Designing a minibinder against a Coat F domain protein

The surface that this binder covers is mostly helical, a mixture of aromatic, aliphatic, polar and charged side chains with a short stretch of loop. It belongs to a Coat F domain-containing protein from Brevibacillus.

Target sequence: MTQLNSEYLMELYKKITEIHAASLQLSAQQPQTELITVIDHLSRVAGFLVDLRLQELESGSIASVNPTGYLDSKIGIANTVMKRYQENVLSY

Starting minibinder, 68 residues: NFLERLSPEQRARIRDYVLDDVKAGLTEEQLAEAERDPAALEAYARQRLRRRGYSEERIEALVAILME

Backbone model:
């Protein structure tokens, strides 16, 4: 069975980072679109969770001062933007 | 180098990302240190970006935006 070990999580973190970097690059080339903003913030959430798990494996604890605040902030932005996008698409 | 041609607004979004990542990974004590000492902020940012797997070239560009 596959385990969520440090080697696997480091590779996953790198892949999430590549997706996030692409979202930043696309955002920088055009005015912000709702979907690119959602990808940006979900990628931040995914990367944060992987990083927290890596910290636990490395040192037995996490460094973040307010991890639930971070997650709520990023998910809140993604959700708000996604609802705005749905409104734009469905308004006609 | 794509980062060289960014508008001020685009650079601000990247700066926000780097700050957000640094803050998410620091203890309260480290965060206070980074807020009062630009050299500490830069060092923590380099460490965080390297952990994500960015190349040294990419790290230099991102840190330059952070430290503007």
């Amino acid at each position: 069975m596959t385990q969520l070990n440090s080697e696997y999580l480091m590779e996953l973190y790198k892949k999430i980072t590549e997706i996030h970097a692409a979202s930043l690059q696309l955002s920088a080339q055009q005015p912000q679109t709702e979907l690119i903003t959602v990808i940006d913030h979900l990628s931040r959430v995914a990367g944060f969770l992987v990083d927290l798990r890596l910290q636990e494996l490395e040192s037995g604890s996490i460094a973040s001062v307010n991890p639930t605040g971070y997650l709520d902030s990023k998910i809140g932005i993604a959700n708000t933007v996604m609802k705005r996008y749905q409104e734009n698409v469905l308004s006609y | 180098n794509f980062l060289e041609r960014l508008s001020p607004e685009q650079r601000a979004r990247i700066r926000d990302y780097v700050l957000d990542d640094v803050k998410a990974g620091l203890t309260e004590e480290q965060l206070a240190e980074a807020e009062r000492d630009p050299a500490a902020l830069e060092a923590y940012a380099r460490q965080r970006l390297r952990r994500r797997g960015y190349s040294e070239e990419r790290i230099e560009a991102l840190v330059a935006i952070l430290m503007e």

All structures and binding changes here are computed predictions, with nothing measured at the bench. Each mutant is made from, and compared with, the current lead, meaning the best design so far. The starting design holds that place first.

1. Problem: Is predicted binding to the target diminished in the p.Arg52Asn mutant? Solution: Yes, greatly diminished. In helix 3 of the binder, Arg52 rests against target Tyr13 and Thr17 and hydrogen-bonds to the latter. With the shorter, uncharged asparagine, the binder cannot be placed reliably, which suggests that reach, charge or both matter here.

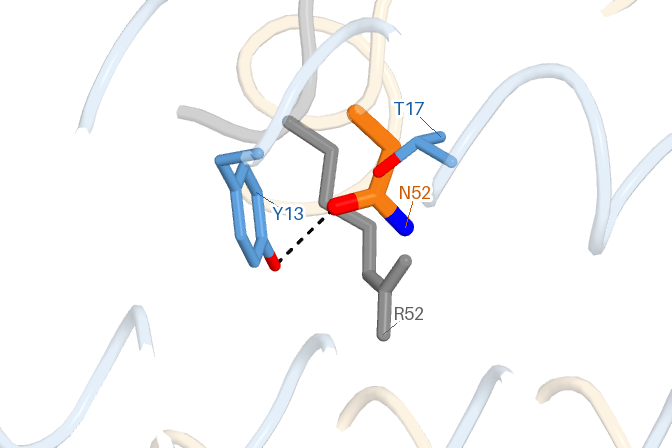
The p.Arg52Asn site, with the old side chain in gray, the new one in orange and target Tyr13 and Thr17 in blue. Each close-up shows one of several predicted models, with close polar atoms joined by dashes; a bond that most other predictions lack is treated as absent in the text.

2. Problem: If the binder carried p.Arg52Leu, would its modelled binding get stronger? Solution: No, it would weaken sharply. Leucine offers a nonpolar surface for target Tyr13 but lacks arginine's charge and hydrogen-bonding groups. No trustworthy complex emerges, so hydrophobicity alone seems insufficient.

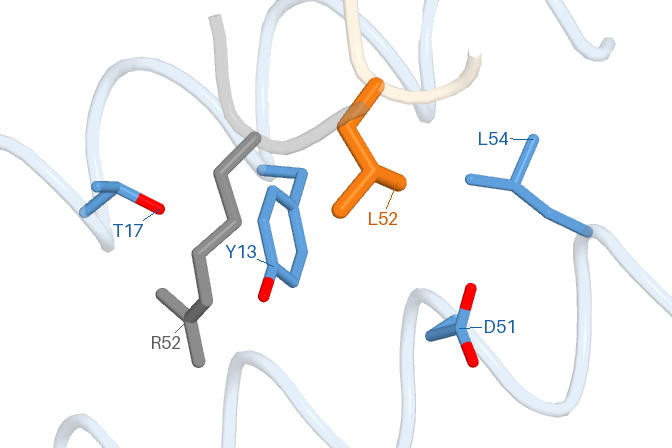
The p.Arg52Leu site with target Tyr13, Thr17, Asp51 and Leu54.

3. Problem: If you tried p.Asp20Ala, what outcome for binding would you anticipate? Solution: A large predicted decline. Asp20, in binder helix 1, forms salt bridges with target Arg44 and Lys74, and both touches and hydrogen-bonds to target Tyr70. Alanine's methyl group can make none of these polar links, which may be why the binding geometry becomes uncertain.

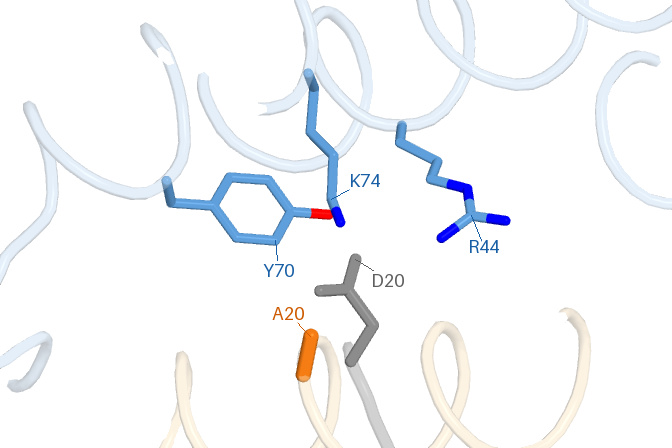
The p.Asp20Ala site with target Arg44, Tyr70 and Lys74.

4. Problem: Is computed binding diminished in the p.Gln10Val mutant? Solution: Yes, diminished. Gln10 of binder helix 1 lies against target Ala28 and hydrogen-bonds to its backbone. Valine's side chain cannot form that bond and is less suited to a helix. Either could contribute, but the modelled complex is too uncertain to tell.

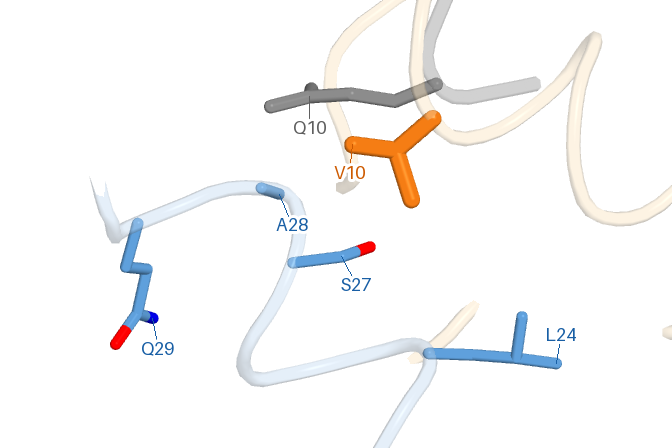
The p.Gln10Val site with target Leu24, Ser27, Ala28 and Gln29.

5. Problem: If the binder carried p.Ala24Ile, would its predicted binding get stronger? Solution: No, it would stay about the same. Either residue at this helix 1 position meets target Phe48 and Tyr70, with a backbone hydrogen bond to target Ser64. Elsewhere, binder Arg48 and Arg52 gain hydrogen bonds to target Tyr13, while binder Thr27 and Arg51 lose their packing against target Ala63 and Tyr13, respectively. These shifts may cancel out, and alanine stays.

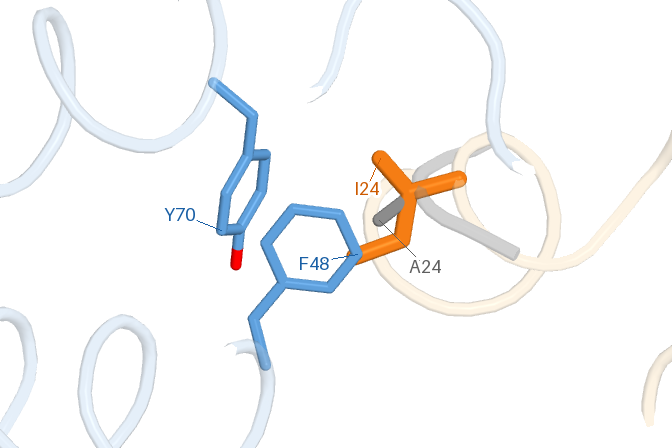
The p.Ala24Ile site with target Phe48 and Tyr70.

6. Problem: What would you anticipate for binding if you tried p.Asp20Tyr? Solution: A steep predicted decline. Tyrosine puts a bulky, neutral ring where a small acid pairs with target Arg44 and Lys74. The mutant finds no dependable placement, and as with alanine, the missing charge is a plausible cause.

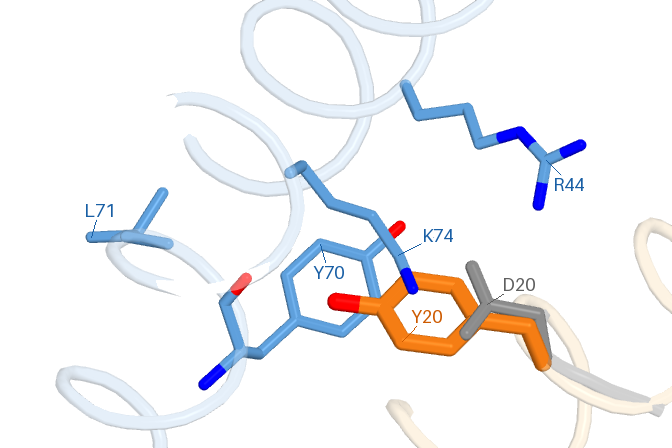
The p.Asp20Tyr mutant laid onto the earlier design's pose, with target Arg44, Tyr70, Leu71 and Lys74.

7. Problem: Is modelled binding diminished in the p.Tyr54Lys mutant? Solution: Yes, severely. From a binder loop, Tyr54 leans on target Thr17. A flexible, charged lysine is probably a poor substitute for that flat ring, although the mutant's own contacts cannot be read with confidence.

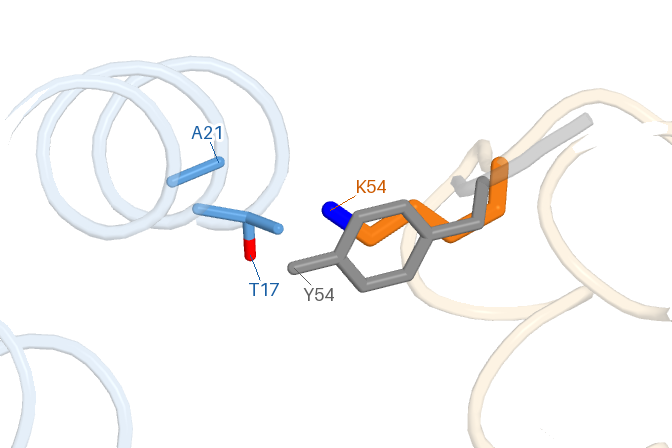
The p.Tyr54Lys site with target Thr17 and Ala21.

8. Problem: If the binder carried p.Arg13His, would its computed binding get stronger? Solution: No, it would remain much the same. Arg13 in binder helix 1 hydrogen-bonds to target Ser27, including its backbone, whereas histidine only grazes target Leu24, Asp40 and Arg44. Binder Tyr17 gains contact with target Arg44, and binder Arg52 gains a backbone hydrogen bond with target Thr17. The bonds to Ser27 thus appear dispensable or compensated for. The replacement is not kept.

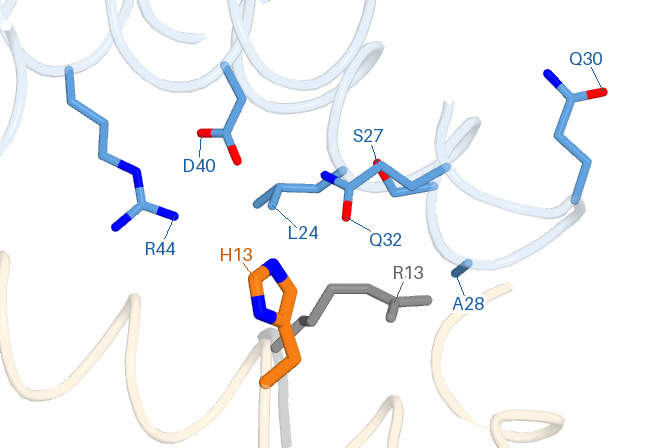
The p.Arg13His site with target residues including Leu24, Ser27, Asp40 and Arg44.

9. Problem: If you tried p.Asp16Gln, what outcome would you expect? Solution: A decline in predicted binding. Asp16 in binder helix 1 forms a salt bridge with target Arg44, while glutamine holds no lasting contact. Binder Arg52 picks up a backbone hydrogen bond with target Thr17, apparently too little to offset the lost charge pair.

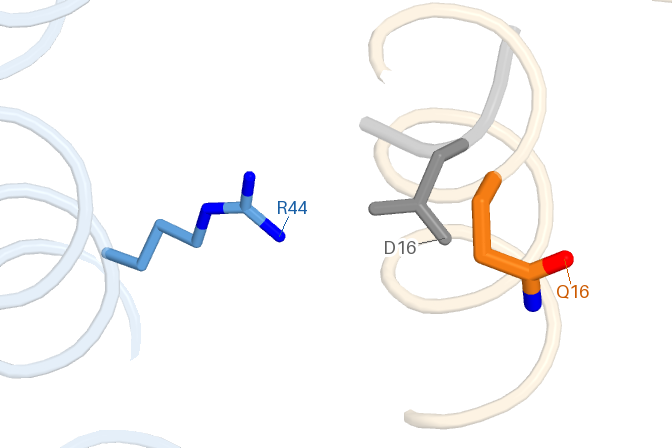
The p.Asp16Gln site with target Arg44.

10. Problem: Is predicted binding diminished in the p.Tyr17Gln mutant? Solution: Yes, diminished. Tyr17 of binder helix 1 sits against target His20 and Leu24. With glutamine, the binder's position is in doubt, perhaps because a slim polar side chain cannot cover the patch as an aromatic ring does.

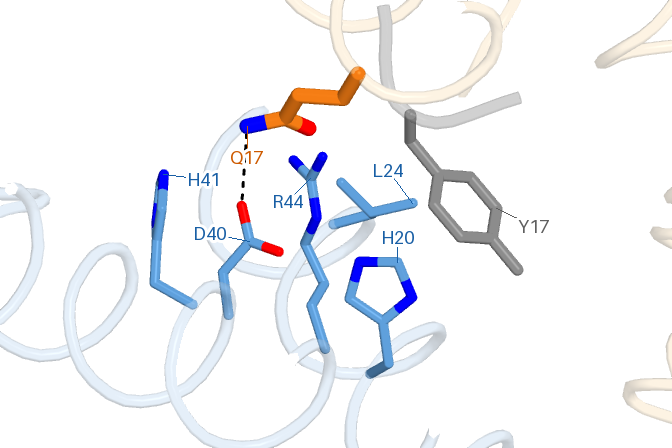
The p.Tyr17Gln site with target His20, Leu24, Asp40, His41 and Arg44.

11. Problem: If the binder carried p.Arg52Lys, would its modelled binding get stronger? Solution: Yes, it would, and this mutant becomes the current lead. Lysine still lies along target Tyr13, and a backbone hydrogen bond takes the place of arginine's contacts with target Thr17. Binder Tyr17 gains packing against target Arg44, while binder Arg51 loses its packing against Tyr13. Set beside asparagine and leucine, this suggests a need for a long, positive side chain, though the contacts do not clearly explain lysine's advantage over arginine.

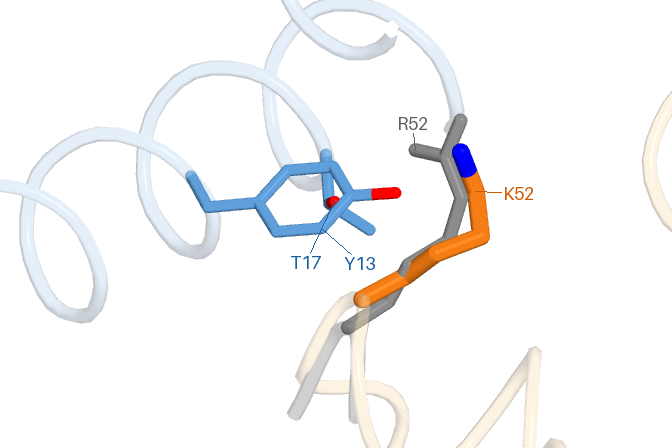
The p.Arg52Lys site with target Tyr13 and Thr17.

12. Problem: If you tried p.Thr27Ser, what outcome would you anticipate? Solution: Essentially no change in predicted binding. Thr27, in a binder loop, rests on target Ala63, which serine, a methyl group smaller, merely brushes. That contact seems to count for little, and the current lead keeps threonine.

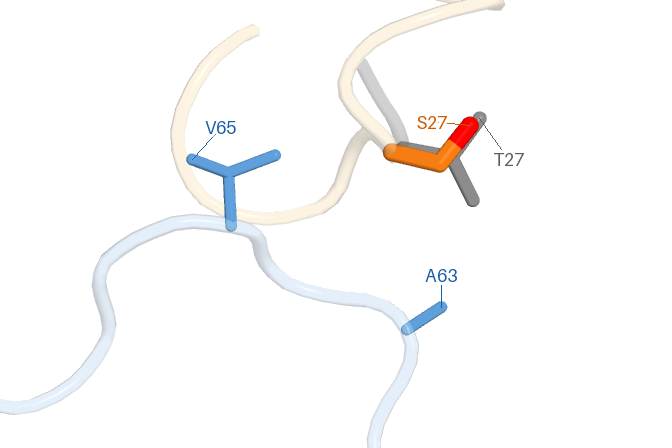
The p.Thr27Ser site with target Ala63 and Val65.

13. Problem: Is computed binding diminished in the p.Asp20Gln mutant? Solution: Yes, diminished. In the current lead, Asp20 forms a salt bridge with target Lys74, and glutamine makes a hydrogen bond to it instead. Together with alanine and tyrosine, this points to a benefit from negative charge that polarity alone does not supply.

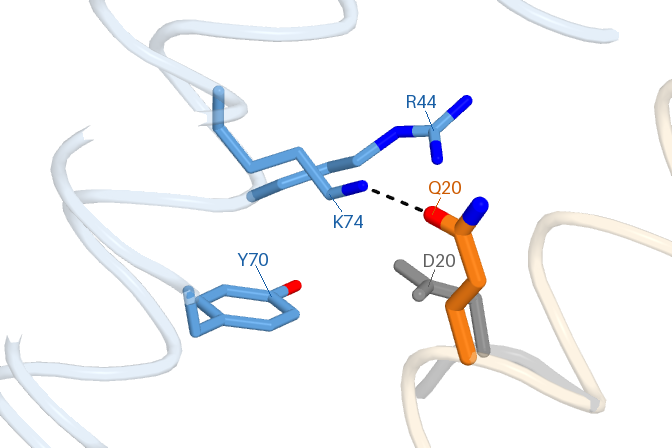
The p.Asp20Gln site with target Arg44, Tyr70 and Lys74.

14. Problem: If the binder carried p.Phe2Trp, would its predicted binding get stronger? Solution: Yes, it would get stronger. In a loop at the binder's N-terminus, Phe2 contacts target Gln25, whereas tryptophan spans target Leu24, Gln25 and Ala28. Binder Ile14 also settles against Leu24. The larger ring probably buries more nonpolar surface, and Trp2 joins Lys52 in the current lead.

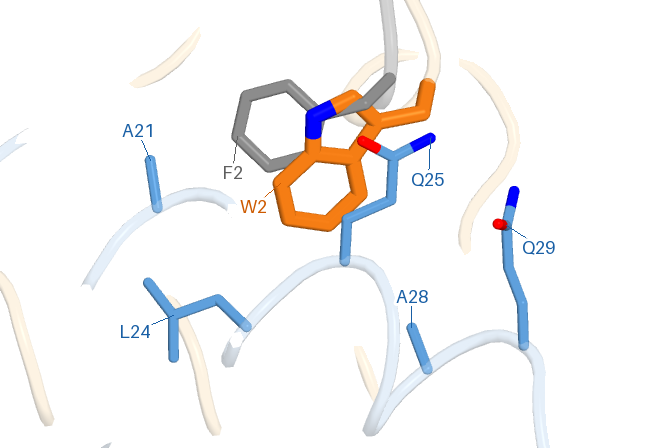
The p.Phe2Trp site with target Ala21, Leu24, Gln25, Ala28 and Gln29.

15. Problem: What outcome would you anticipate from p.Gly25Glu? Solution: A large decline in modelled binding. Gly25 in binder helix 1 hardly reaches target Ala63. Glutamate meets target Phe48 and hydrogen-bonds to target Gln55 and Ser64, but comes close to the like charge of target Asp51. Binder Arg48 gains a hydrogen bond to target Tyr13, and binder Thr27 loses its packing against Ala63. Repulsion between the acids may outweigh the added contacts.

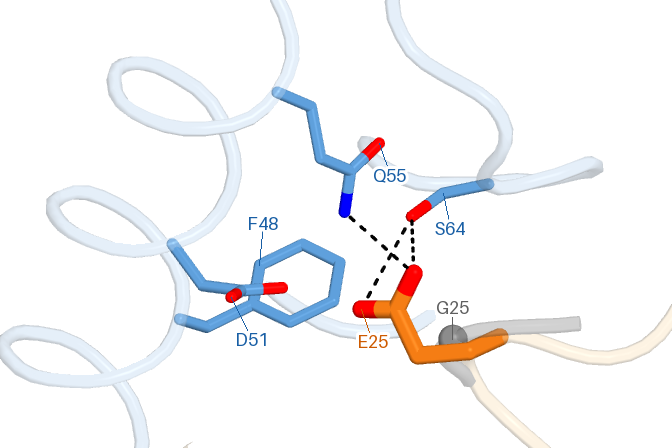
The p.Gly25Glu site with target Phe48, Asp51, Gln55 and Ser64.

16. Problem: Is predicted binding diminished in the p.Lys52Met mutant? Solution: Yes, greatly. Methionine preserves both the packing against target Tyr13 and the backbone hydrogen bond with target Thr17. Binder Asp21 gains a salt bridge to target Arg44, while binder Tyr17 comes away from target His20. These contacts do not readily explain so large a drop, but the loss of positive charge would fit every replacement tried at position 52.

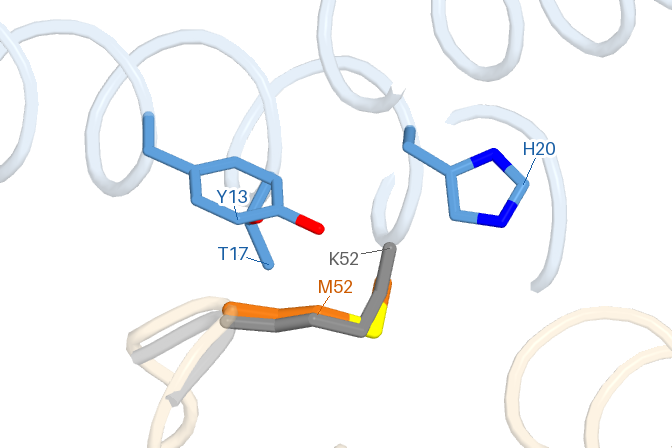
The p.Lys52Met site with target Tyr13, Thr17 and His20.

The best design overall carries p.Phe2Trp and p.Arg52Lys, and is predicted to bind far better than the starting design.

Final sequence: NWLERLSPEQRARIRDYVLDDVKAGLTEEQLAEAERDPAALEAYARQRLRRKGYSEERIEALVAILME

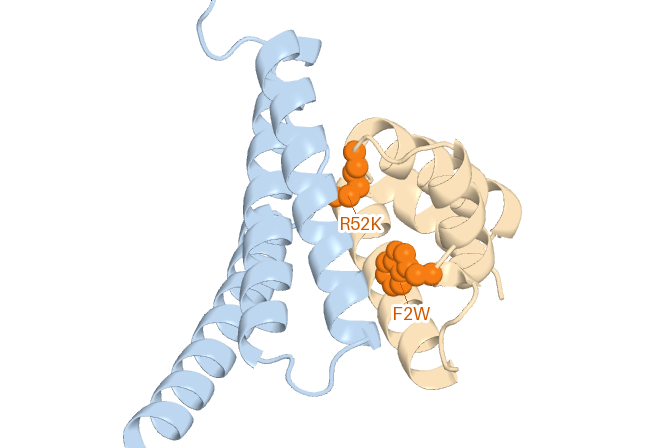
The whole final complex, with the target in pale blue, the binder in pale orange and the side chains that differ from the start as orange spheres.

So what does this target want from a binder? The predictions favor aromatic rings along one helical stretch: binder Trp2 over target Leu24, Gln25 and Ala28, binder Tyr17 against target His20 and Leu24, and binder Tyr54 on target Thr17. Binder Ile14 adds packing there, and binder Gln10 supplies a hydrogen bond to the target backbone.

They also favor well-placed charges on the binder. Asp20 pairs with target Lys74, Arg48 and Arg51 with target Asp51, and Arg51 also with target Glu58. Position 52 prefers a long, positive side chain, with lysine the best of those tried. Aspartate fares better than glutamine at position 16, although its salt bridge is not among the final design's contacts.

Binder positions 13, 24 and 27 each tolerate the replacement tried, without predicted gain. The predictions argue against neutral side chains at 20 or 52, trading the rings at 17 or 54 for flexible polar chains, valine at 10, and an acid at 25 beside target Asp51.